Scientist: How can an antibody grip a surface that mixes charged side chains, many of them arginines, with aromatic rings and exposed backbone? That is the problem at this site on a bacterial PadR family transcriptional regulator.

The target sequence is: MPRSRLGELEEQVLLTVLRLGGESYAVPVARELGRLTAREVSPATAYMVLRRLEGRGLLVSSVGTPAPERGGRPRRFYRVVDEQALPALRESRNAMLALWDGLEARLGPS

The starting antibody Fv is: VH: EVQLVQSGAEVKKPGSSVKVSCKASGGIFSLSKISWVRQAPGQGLEWMGVINVIFRTTNYAQKFQGRVTITADESTSTAYMELSSLRSEDTAVYYCARTGEDLTPGTLLYWGQGTLVTVSS VL: NFMLTQPHSVSESPGKTVTISCTRSSGNIGSSYVQWYQQRPGSAPTTVIYENSKRPSGVPDRFSGSIDSSSNSASLTISGLKTEDEADYYCQSLDISTYSVVFGGGTKLTVL

Predicted starting complex, target first:
Amino acid sequence: MPRSRLGELEEQVLLTVLRLGGESYAVPVARELGRLTAREVSPATAYMVLRRLEGRGLLVSSVGTPAPERGGRPRRFYRVVDEQALPALRESRNAMLALWDGLEARLGPS
Amino acid sequence: EVQLVQSGAEVKKPGSSVKVSCKASGGIFSLSKISWVRQAPGQGLEWMGVINVIFRTTNYAQKFQGRVTITADESTSTAYMELSSLRSEDTAVYYCARTGEDLTPGTLLYWGQGTLVTVSS
Amino acid sequence: NFMLTQPHSVSESPGKTVTISCTRSSGNIGSSYVQWYQQRPGSAPTTVIYENSKRPSGVPDRFSGSIDSSSNSASLTISGLKTEDEADYYCQSLDISTYSVVFGGGTKLTVL
Repeated sequence: MPRSRLGELEEQVLLTVLRLGGESYAVPVARELGRLTAREVSPATAYMVLRRLEGRGLLVSSVGTPAPERGGRPRRFYRVVDEQALPALRESRNAMLALWDGLEARLGPS
Repeated sequence: EVQLVQSGAEVKKPGSSVKVSCKASGGIFSLSKISWVRQAPGQGLEWMGVINVIFRTTNYAQKFQGRVTITADESTSTAYMELSSLRSEDTAVYYCARTGEDLTPGTLLYWGQGTLVTVSS
Repeated sequence: NFMLTQPHSVSESPGKTVTISCTRSSGNIGSSYVQWYQQRPGSAPTTVIYENSKRPSGVPDRFSGSIDSSSNSASLTISGLKTEDEADYYCQSLDISTYSVVFGGGTKLTVL
């Protein structure tokens, strides 16, 4: 099997990382995804999905040094692997566009 | 407190290259993105490019693609911007700028003092 | 690719309120955060607003930022104007299609 399809939340998180510059970690991802979808998204949920996407080869990660003035914990930063992620996203987008084809007028203006 | 201290002013001839340094203190250098922004006399701010220090990935403005190289040395917490094939219109003040740790990309929270590069024959 | 358009100059008297606009030419203003920078003559820029409306530590609360999707613009509002506010002001956003930083052309604020 070439690859499994992206789940809805996987697609959303992956797109959110791309919107944030192709590189991010759980906190900004949760905030931006929640902002754009008008829903509450926890950093823990974002982290779980980021780990899953990494396990699928769609992201790579590296651990960053904590901020000295914050006394913070190491942060795991994720970067999109374009060669893997963009084809998966294109497939998902095209399938959704095919389902929408002919239906846009029923929604009216946004 | 995050501080960015840049190397001193330079006078260059057309056709040469310049390499400006930006030493960071405070904060966490490896968690940041370092942008370079220039300003010609009497003109506005012009973004040149950025480095993500963790992944060592760069993105350059199309105008400077092929002439600019941005690097970082984690061991000295120093970023560098090198601009080659200098012309008189490259005369400007060059700034480095840095994101905050938890901020979205493109947020230039901390700024260096600027480095004047003068290109004249 | 988009541009951010600012008025070339604005002026207002001490104690009054001024608003500086920043209009995005294509795409939605809300698709990326907007930052505002102050640059006094002879000095490096400093950040006065980030993420549309947040102030860095040390920036007085008379500086405020907002976005308006209907006019596709961002605004910097400075109330209680002081002579020290006389500076150039730049808006800035990220173009997510190219990951390029985009600056507005800058606005010279004169406090008379």

Colleague: Burying polar groups costs them their water, so they need suitable partners. We can compare variants of the antibody's heavy chain, HC, and light chain, LC, numbered sequentially along each chain. The parent sequence is always the best design so far. All structures and binding effects here are computed, and would take experiments to confirm.

Scientist: HC Pro105 rests against target Leu20, and LC Lys54 sits near the like charge of target Arg31. What about HC proline 105 to valine with LC lysine 54 to aspartate?

Colleague: The pair is predicted to be neutral, so the parent sequence stays. The valine only grazes the target and the aspartate finds no steady partner. Lost packing may offset the relief from repulsion.

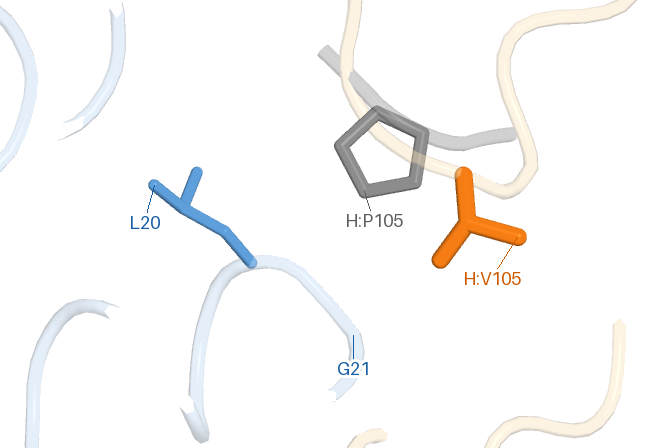
HC proline 105 to valine, with the old side chain gray, the new one orange, and target Leu20 and Gly21 blue. The close-ups each come from a single predicted structure, whose polar contacts are dashed; a bond that most other predictions lack is treated as absent in the text.

Scientist: And HC serine 30 to asparagine with LC tyrosine 33 to glutamine? The serine brushes target Thr65, and the tyrosine lies against target Arg35.

Colleague: Again the prediction is neutral. The asparagine hydrogen-bonds to target Thr65 without evident benefit, and the glutamine keeps the Arg35 contact, suggesting that it needs no ring.

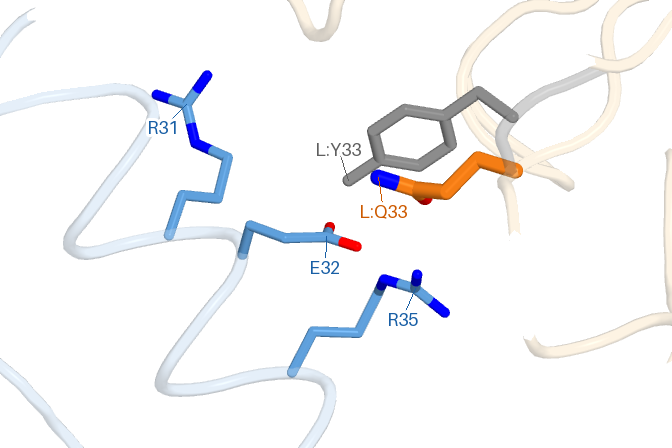
LC tyrosine 33 to glutamine, beside target Arg31, Glu32 and Arg35.

Scientist: HC Asp102 hydrogen-bonds to target Tyr25 and pairs with Arg75, while LC Gly30 skims target Arg35. What happens with HC aspartate 102 to lysine and LC glycine 30 to alanine?

Colleague: That is predicted to be strongly deleterious. No reliable bound arrangement emerges, so the new contacts are unknown. A positive charge facing target Arg75 is a plausible cause.

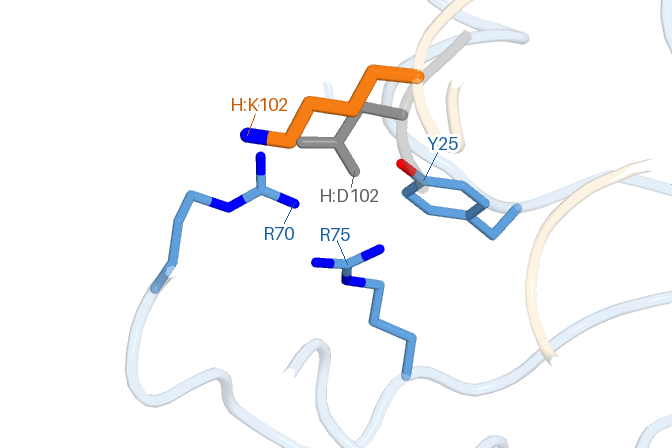
HC aspartate 102 to lysine, with target Tyr25, Arg70 and Arg75.

Scientist: What about LC leucine 94 to tyrosine with LC isoleucine 96 to valine? The leucine has no lasting target contact, and the isoleucine meets target Arg19.

Colleague: This variant is predicted to be beneficial and becomes the parent sequence. The valine keeps that contact, and the tyrosine lightly touches target Arg19 and Gly21. Elsewhere, HC Asp102 reaches target Val27 and LC Ser31 gains a backbone hydrogen bond to target Arg35, though HC Lys33 loses its salt bridge to target Glu23. The benefit may come from the interface resettling.

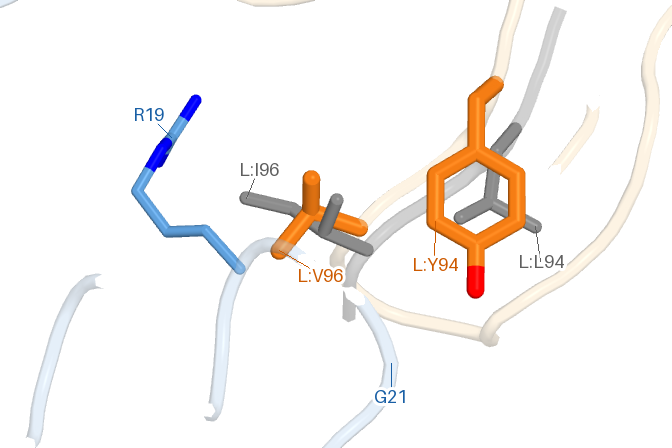
LC isoleucine 96 to valine and leucine 94 to tyrosine, near target Arg19 and Gly21.

Scientist: HC Phe55 nestles among target Glu23, Ser62, Phe77, Tyr78 and Arg79, and LC Val96 contacts target Arg19. How do HC phenylalanine 55 to isoleucine and LC valine 96 to arginine fare?

Colleague: They are predicted to be strongly deleterious, leaving the complex too uncertain to describe. Removing the ring could cost packing, and the new arginine could repel target Arg19.

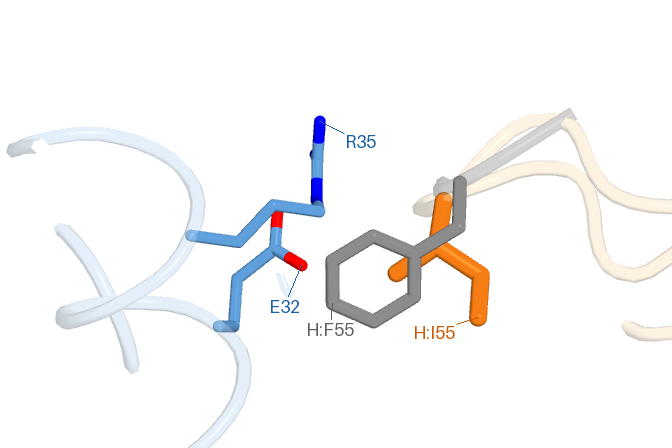
HC phenylalanine 55 to isoleucine, with target Glu32 and Arg35 and the old binder laid onto the new pose.

Scientist: Suppose that same ring changes through HC phenylalanine 55 to arginine, alongside LC tyrosine 99 to tryptophan? The tyrosine touches target Leu18 and Gly21, hydrogen-bonding to the Leu18 backbone.

Colleague: The predicted effect is beneficial, and both mutations carry forward. The arginine still touches target Phe77, forms a salt bridge with Glu23 and hydrogen-bonds to Ser62. The tryptophan keeps the backbone bond and covers target Gly21 and Gly22. Either charge pairing or a broader ring over the glycines could help.

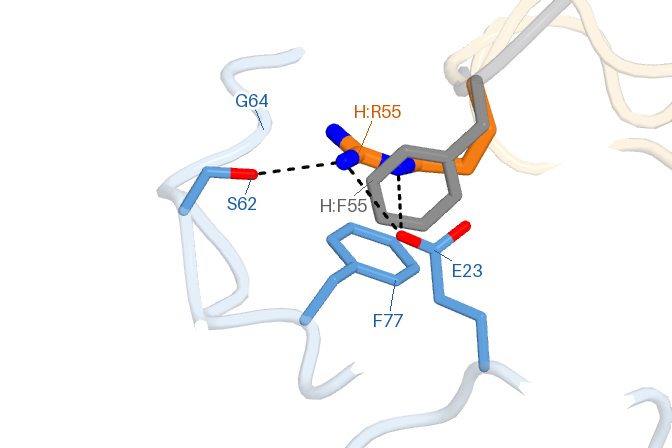
HC phenylalanine 55 to arginine, with target Glu23, Ser62, Gly64 and Phe77 and the old binder overlaid on the new pose.

Scientist: HC Leu31 now touches target Pro66 and Arg75. What about HC leucine 31 to glutamate, with HC arginine 55 to phenylalanine replacing that partner of target Glu23?

Colleague: Together they are predicted to be beneficial, giving a new parent sequence. The glutamate forms salt bridges with target Arg70 and Arg75, hydrogen-bonds to the Thr65 backbone, and touches Gly64 and Phe77. The phenylalanine regains its broad contact with the target's strands. An acid probably suits this basic loop, although the two contributions cannot be separated.

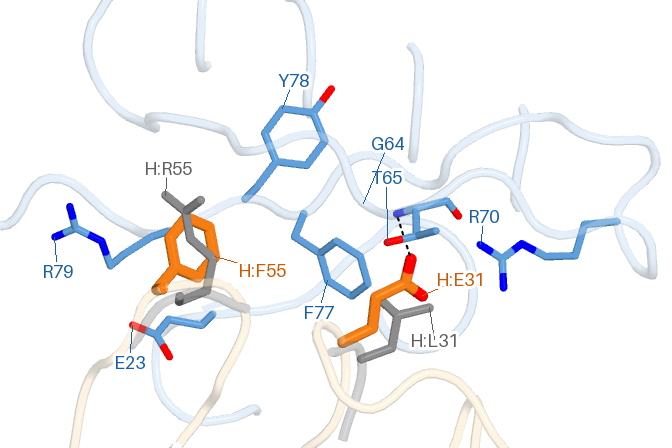
HC arginine 55 to phenylalanine and leucine 31 to glutamate, with target Glu23, Thr65, Arg70 and Phe77 and the old binder overlaid on the new pose.

Scientist: With HC Glu31 bridging those arginines and LC Trp99 covering target Leu18, Gly21 and Gly22, what follows from HC glutamate 31 to tyrosine and LC tryptophan 99 to serine?

Colleague: This variant is predicted to be deleterious. The tyrosine fits along the loop and bonds to the backbone of target Thr65 and Arg75, while the serine scarcely reaches target Gly21. Those contacts apparently cannot replace the lost salt bridges and tryptophan ring.

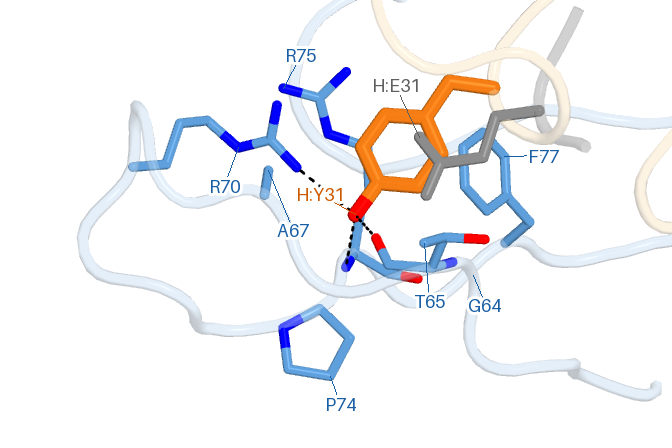
HC glutamate 31 to tyrosine, among target Thr65, Arg70, Arg75 and Phe77.

Scientist: And HC isoleucine 28 to asparagine with HC phenylalanine 55 to tryptophan? The isoleucine grazes target Thr65, Ala67 and Arg70, and the phenylalanine lies across the strands.

Colleague: They come out neutral in the prediction. The asparagine stays peripheral, and the tryptophan keeps the ring's contacts while adding target Val60. There seems to be room for a larger aromatic.

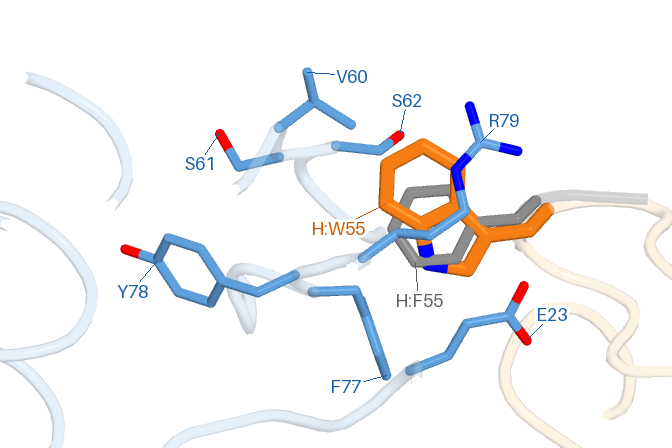
HC phenylalanine 55 to tryptophan, against target Glu23, Val60, Ser62, Phe77 and Arg79.

Scientist: LC Gly30 and Ser31 make backbone hydrogen bonds to target Arg35, and the serine also bonds to target Arg19. What about LC glycine 30 to tryptophan with LC serine 31 to tyrosine?

Colleague: The added bulk is predicted to be neutral. The serine's side-chain bond disappears, but the backbone bonds persist, which may explain the tolerance.

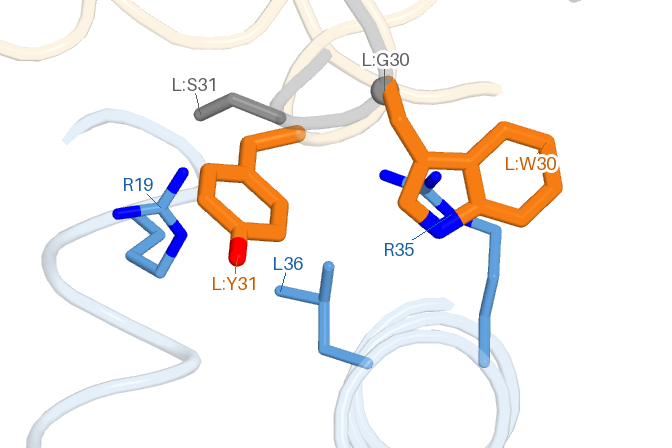
LC serine 31 to tyrosine and glycine 30 to tryptophan, near target Arg19, Arg35 and Leu36.

Scientist: What about HC phenylalanine 55 to threonine, at the strand contact, with LC glutamate 51 to glutamine, at a salt bridge to target Arg31?

Colleague: A strongly deleterious effect is predicted. The threonine hydrogen-bonds to target Glu23 but leaves the strands uncovered, and the glutamine hardly touches target Arg31. Both losses probably matter.

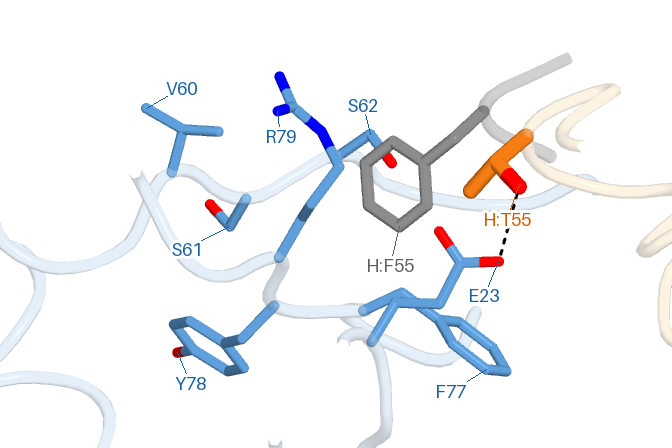
HC phenylalanine 55 to threonine, with target Glu23, Ser62, Phe77, Tyr78 and Arg79.

Scientist: HC Glu31 pairs with target Arg70 and Arg75, while LC Ser32 brushes target Arg35. How about HC glutamate 31 to arginine and LC serine 32 to glycine?

Colleague: That combination is predicted to be strongly deleterious. The arginine bonds to the backbone of target Thr65 and Arg73 but puts positive charge beside Arg75, and the glycine has no stable contact. Swapping attraction for repulsion is the likeliest explanation.

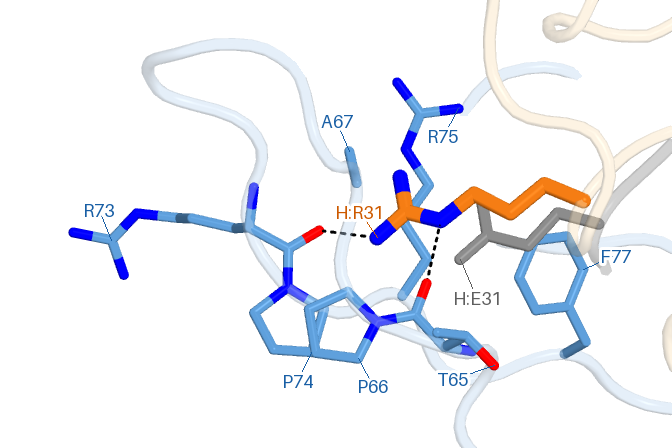
HC glutamate 31 to arginine, near target Thr65, Arg73, Arg75 and Phe77.

Scientist: And LC glycine 30 to glutamate with LC tyrosine 33 to glutamine? Both existing residues contact target Arg35.

Colleague: These are predicted to be neutral. The glutamate keeps the backbone bond without forming a salt bridge, and the glutamine still lies against target Arg35. Merely placing an acid near an arginine seems insufficient.

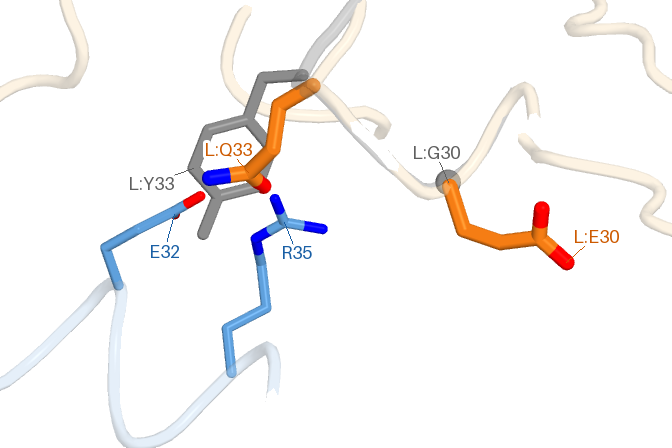
LC glycine 30 to glutamate and tyrosine 33 to glutamine, beside target Glu32 and Arg35.

Scientist: HC Glu31 and Asp102 both pair with target Arg75, and the aspartate also contacts target Tyr25, Val27 and Arg31. What do HC glutamate 31 to isoleucine and HC aspartate 102 to tyrosine do?

Colleague: Their predicted effect is deleterious. The isoleucine rests on target Gly64, Pro66 and Phe77, while the tyrosine makes only glancing contacts. HC Glu101 also loses its salt bridges to target Arg70 and Arg75, suggesting that the acids work as a cluster.

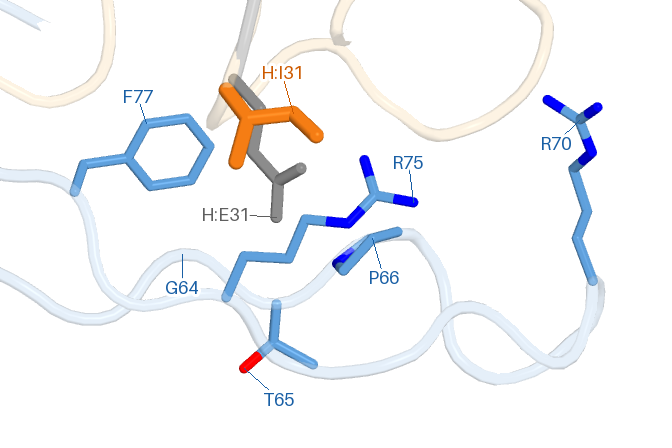
HC glutamate 31 to isoleucine, among target Gly64, Pro66, Arg70, Arg75 and Phe77.

Scientist: What about HC glutamate 31 to methionine, at those same salt bridges, with HC lysine 33 to tyrosine? The lysine only skims target Leu20 and Glu23.

Colleague: This variant is also predicted to be deleterious. The methionine contacts target Tyr25, Arg75 and Phe77, and the tyrosine touches target Phe77 and bonds to the Glu23 backbone. The new packing may not repay the lost charge pairing.

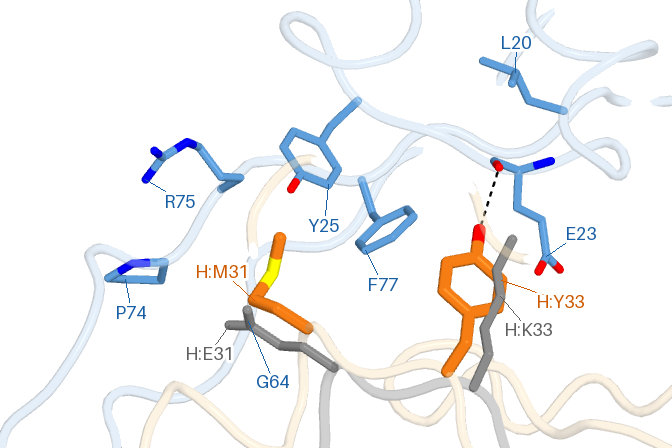
HC glutamate 31 to methionine and lysine 33 to tyrosine, with target Glu23, Tyr25, Arg75 and Phe77.

Scientist: HC Ile54 touches target Ser62 and Phe77, and HC Thr57 hydrogen-bonds to target Glu23. How do HC isoleucine 54 to tryptophan and HC threonine 57 to histidine compare?

Colleague: The prediction is neutral. The tryptophan bonds to target Ser62 and extends over Val63 and Gly64, and the histidine preserves the Glu23 bond. Nearby losses, including the bond from HC Ser30 to target Thr65, may cancel the gains.

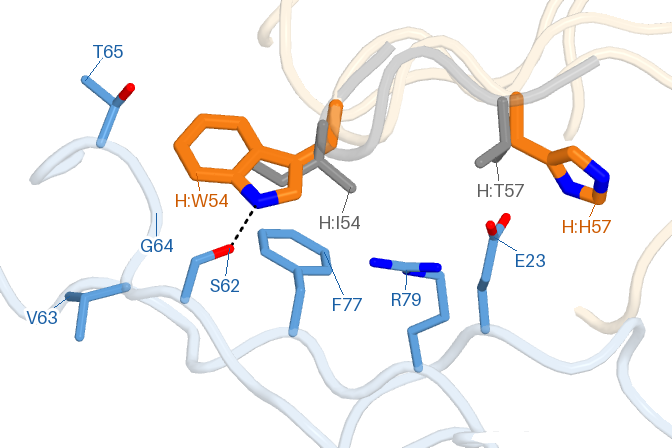
HC isoleucine 54 to tryptophan and threonine 57 to histidine, near target Glu23, Ser62, Val63, Gly64 and Phe77.

Scientist: And HC glutamate 31 to asparagine with HC proline 105 to aspartate? The glutamate pairs with target Arg70 and Arg75, and the proline meets target Leu20.

Colleague: They are predicted to be deleterious. The asparagine retains contact with target Phe77 and the Thr65 backbone but cannot form salt bridges, and the aspartate lands near target Glu32. Lost attraction and new repulsion could both contribute.

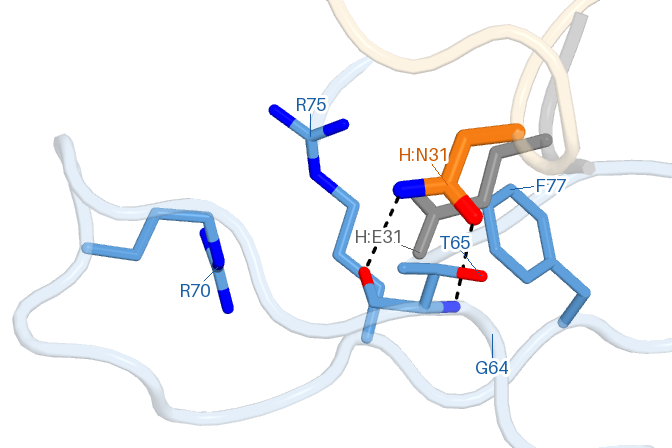
HC glutamate 31 to asparagine, with target Thr65, Arg70, Arg75 and Phe77.

Scientist: Which design ranks best overall?

Colleague: The one carrying HC leucine 31 to glutamate, LC leucine 94 to tyrosine, LC isoleucine 96 to valine and LC tyrosine 99 to tryptophan. Relative to the start, the set is predicted to be strongly beneficial, with a confidently modelled interface.

Its sequence is: VH: EVQLVQSGAEVKKPGSSVKVSCKASGGIFSESKISWVRQAPGQGLEWMGVINVIFRTTNYAQKFQGRVTITADESTSTAYMELSSLRSEDTAVYYCARTGEDLTPGTLLYWGQGTLVTVSS VL: NFMLTQPHSVSESPGKTVTISCTRSSGNIGSSYVQWYQQRPGSAPTTVIYENSKRPSGVPDRFSGSIDSSSNSASLTISGLKTEDEADYYCQSYDVSTWSVVFGGGTKLTVL

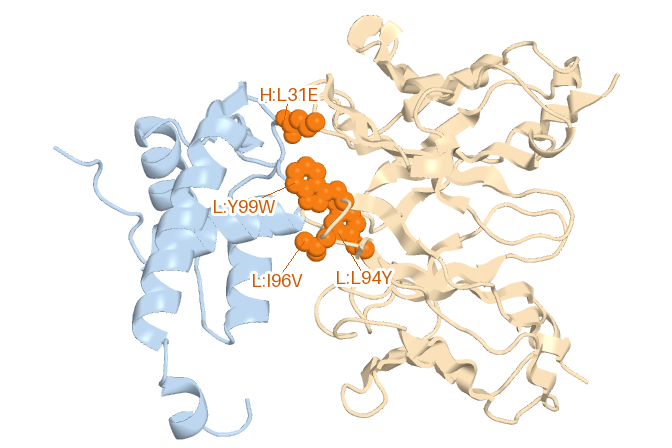
The whole final complex, with the target pale blue, the binder pale orange and side chains that differ from the start as orange spheres.

Scientist: So what does this target want from a binder?

Colleague: The mutations come in pairs, so individual preferences are inferences. The predictions favor acids at HC 31, 101 and 102 facing target Arg70 and Arg75, and probably at LC 51 facing target Arg31. They favor a large side chain at HC 55 that reaches target Phe77: phenylalanine or tryptophan fits, and arginine appears workable. On the light chain, they favor a broad ring at LC 99 over target Gly21 and Gly22, and LC Tyr94 with Val96 near target Arg19. LC 30, 31 and 33 tolerate varied side chains while their contacts persist.

The predictions argue against isoleucine or threonine at HC 55, serine at LC 99, and trading the acids for uncharged residues. They also disfavor like charges facing each other, whether an acid at HC 105 or, above all, a positive side chain at HC 31, HC 102 or LC 96.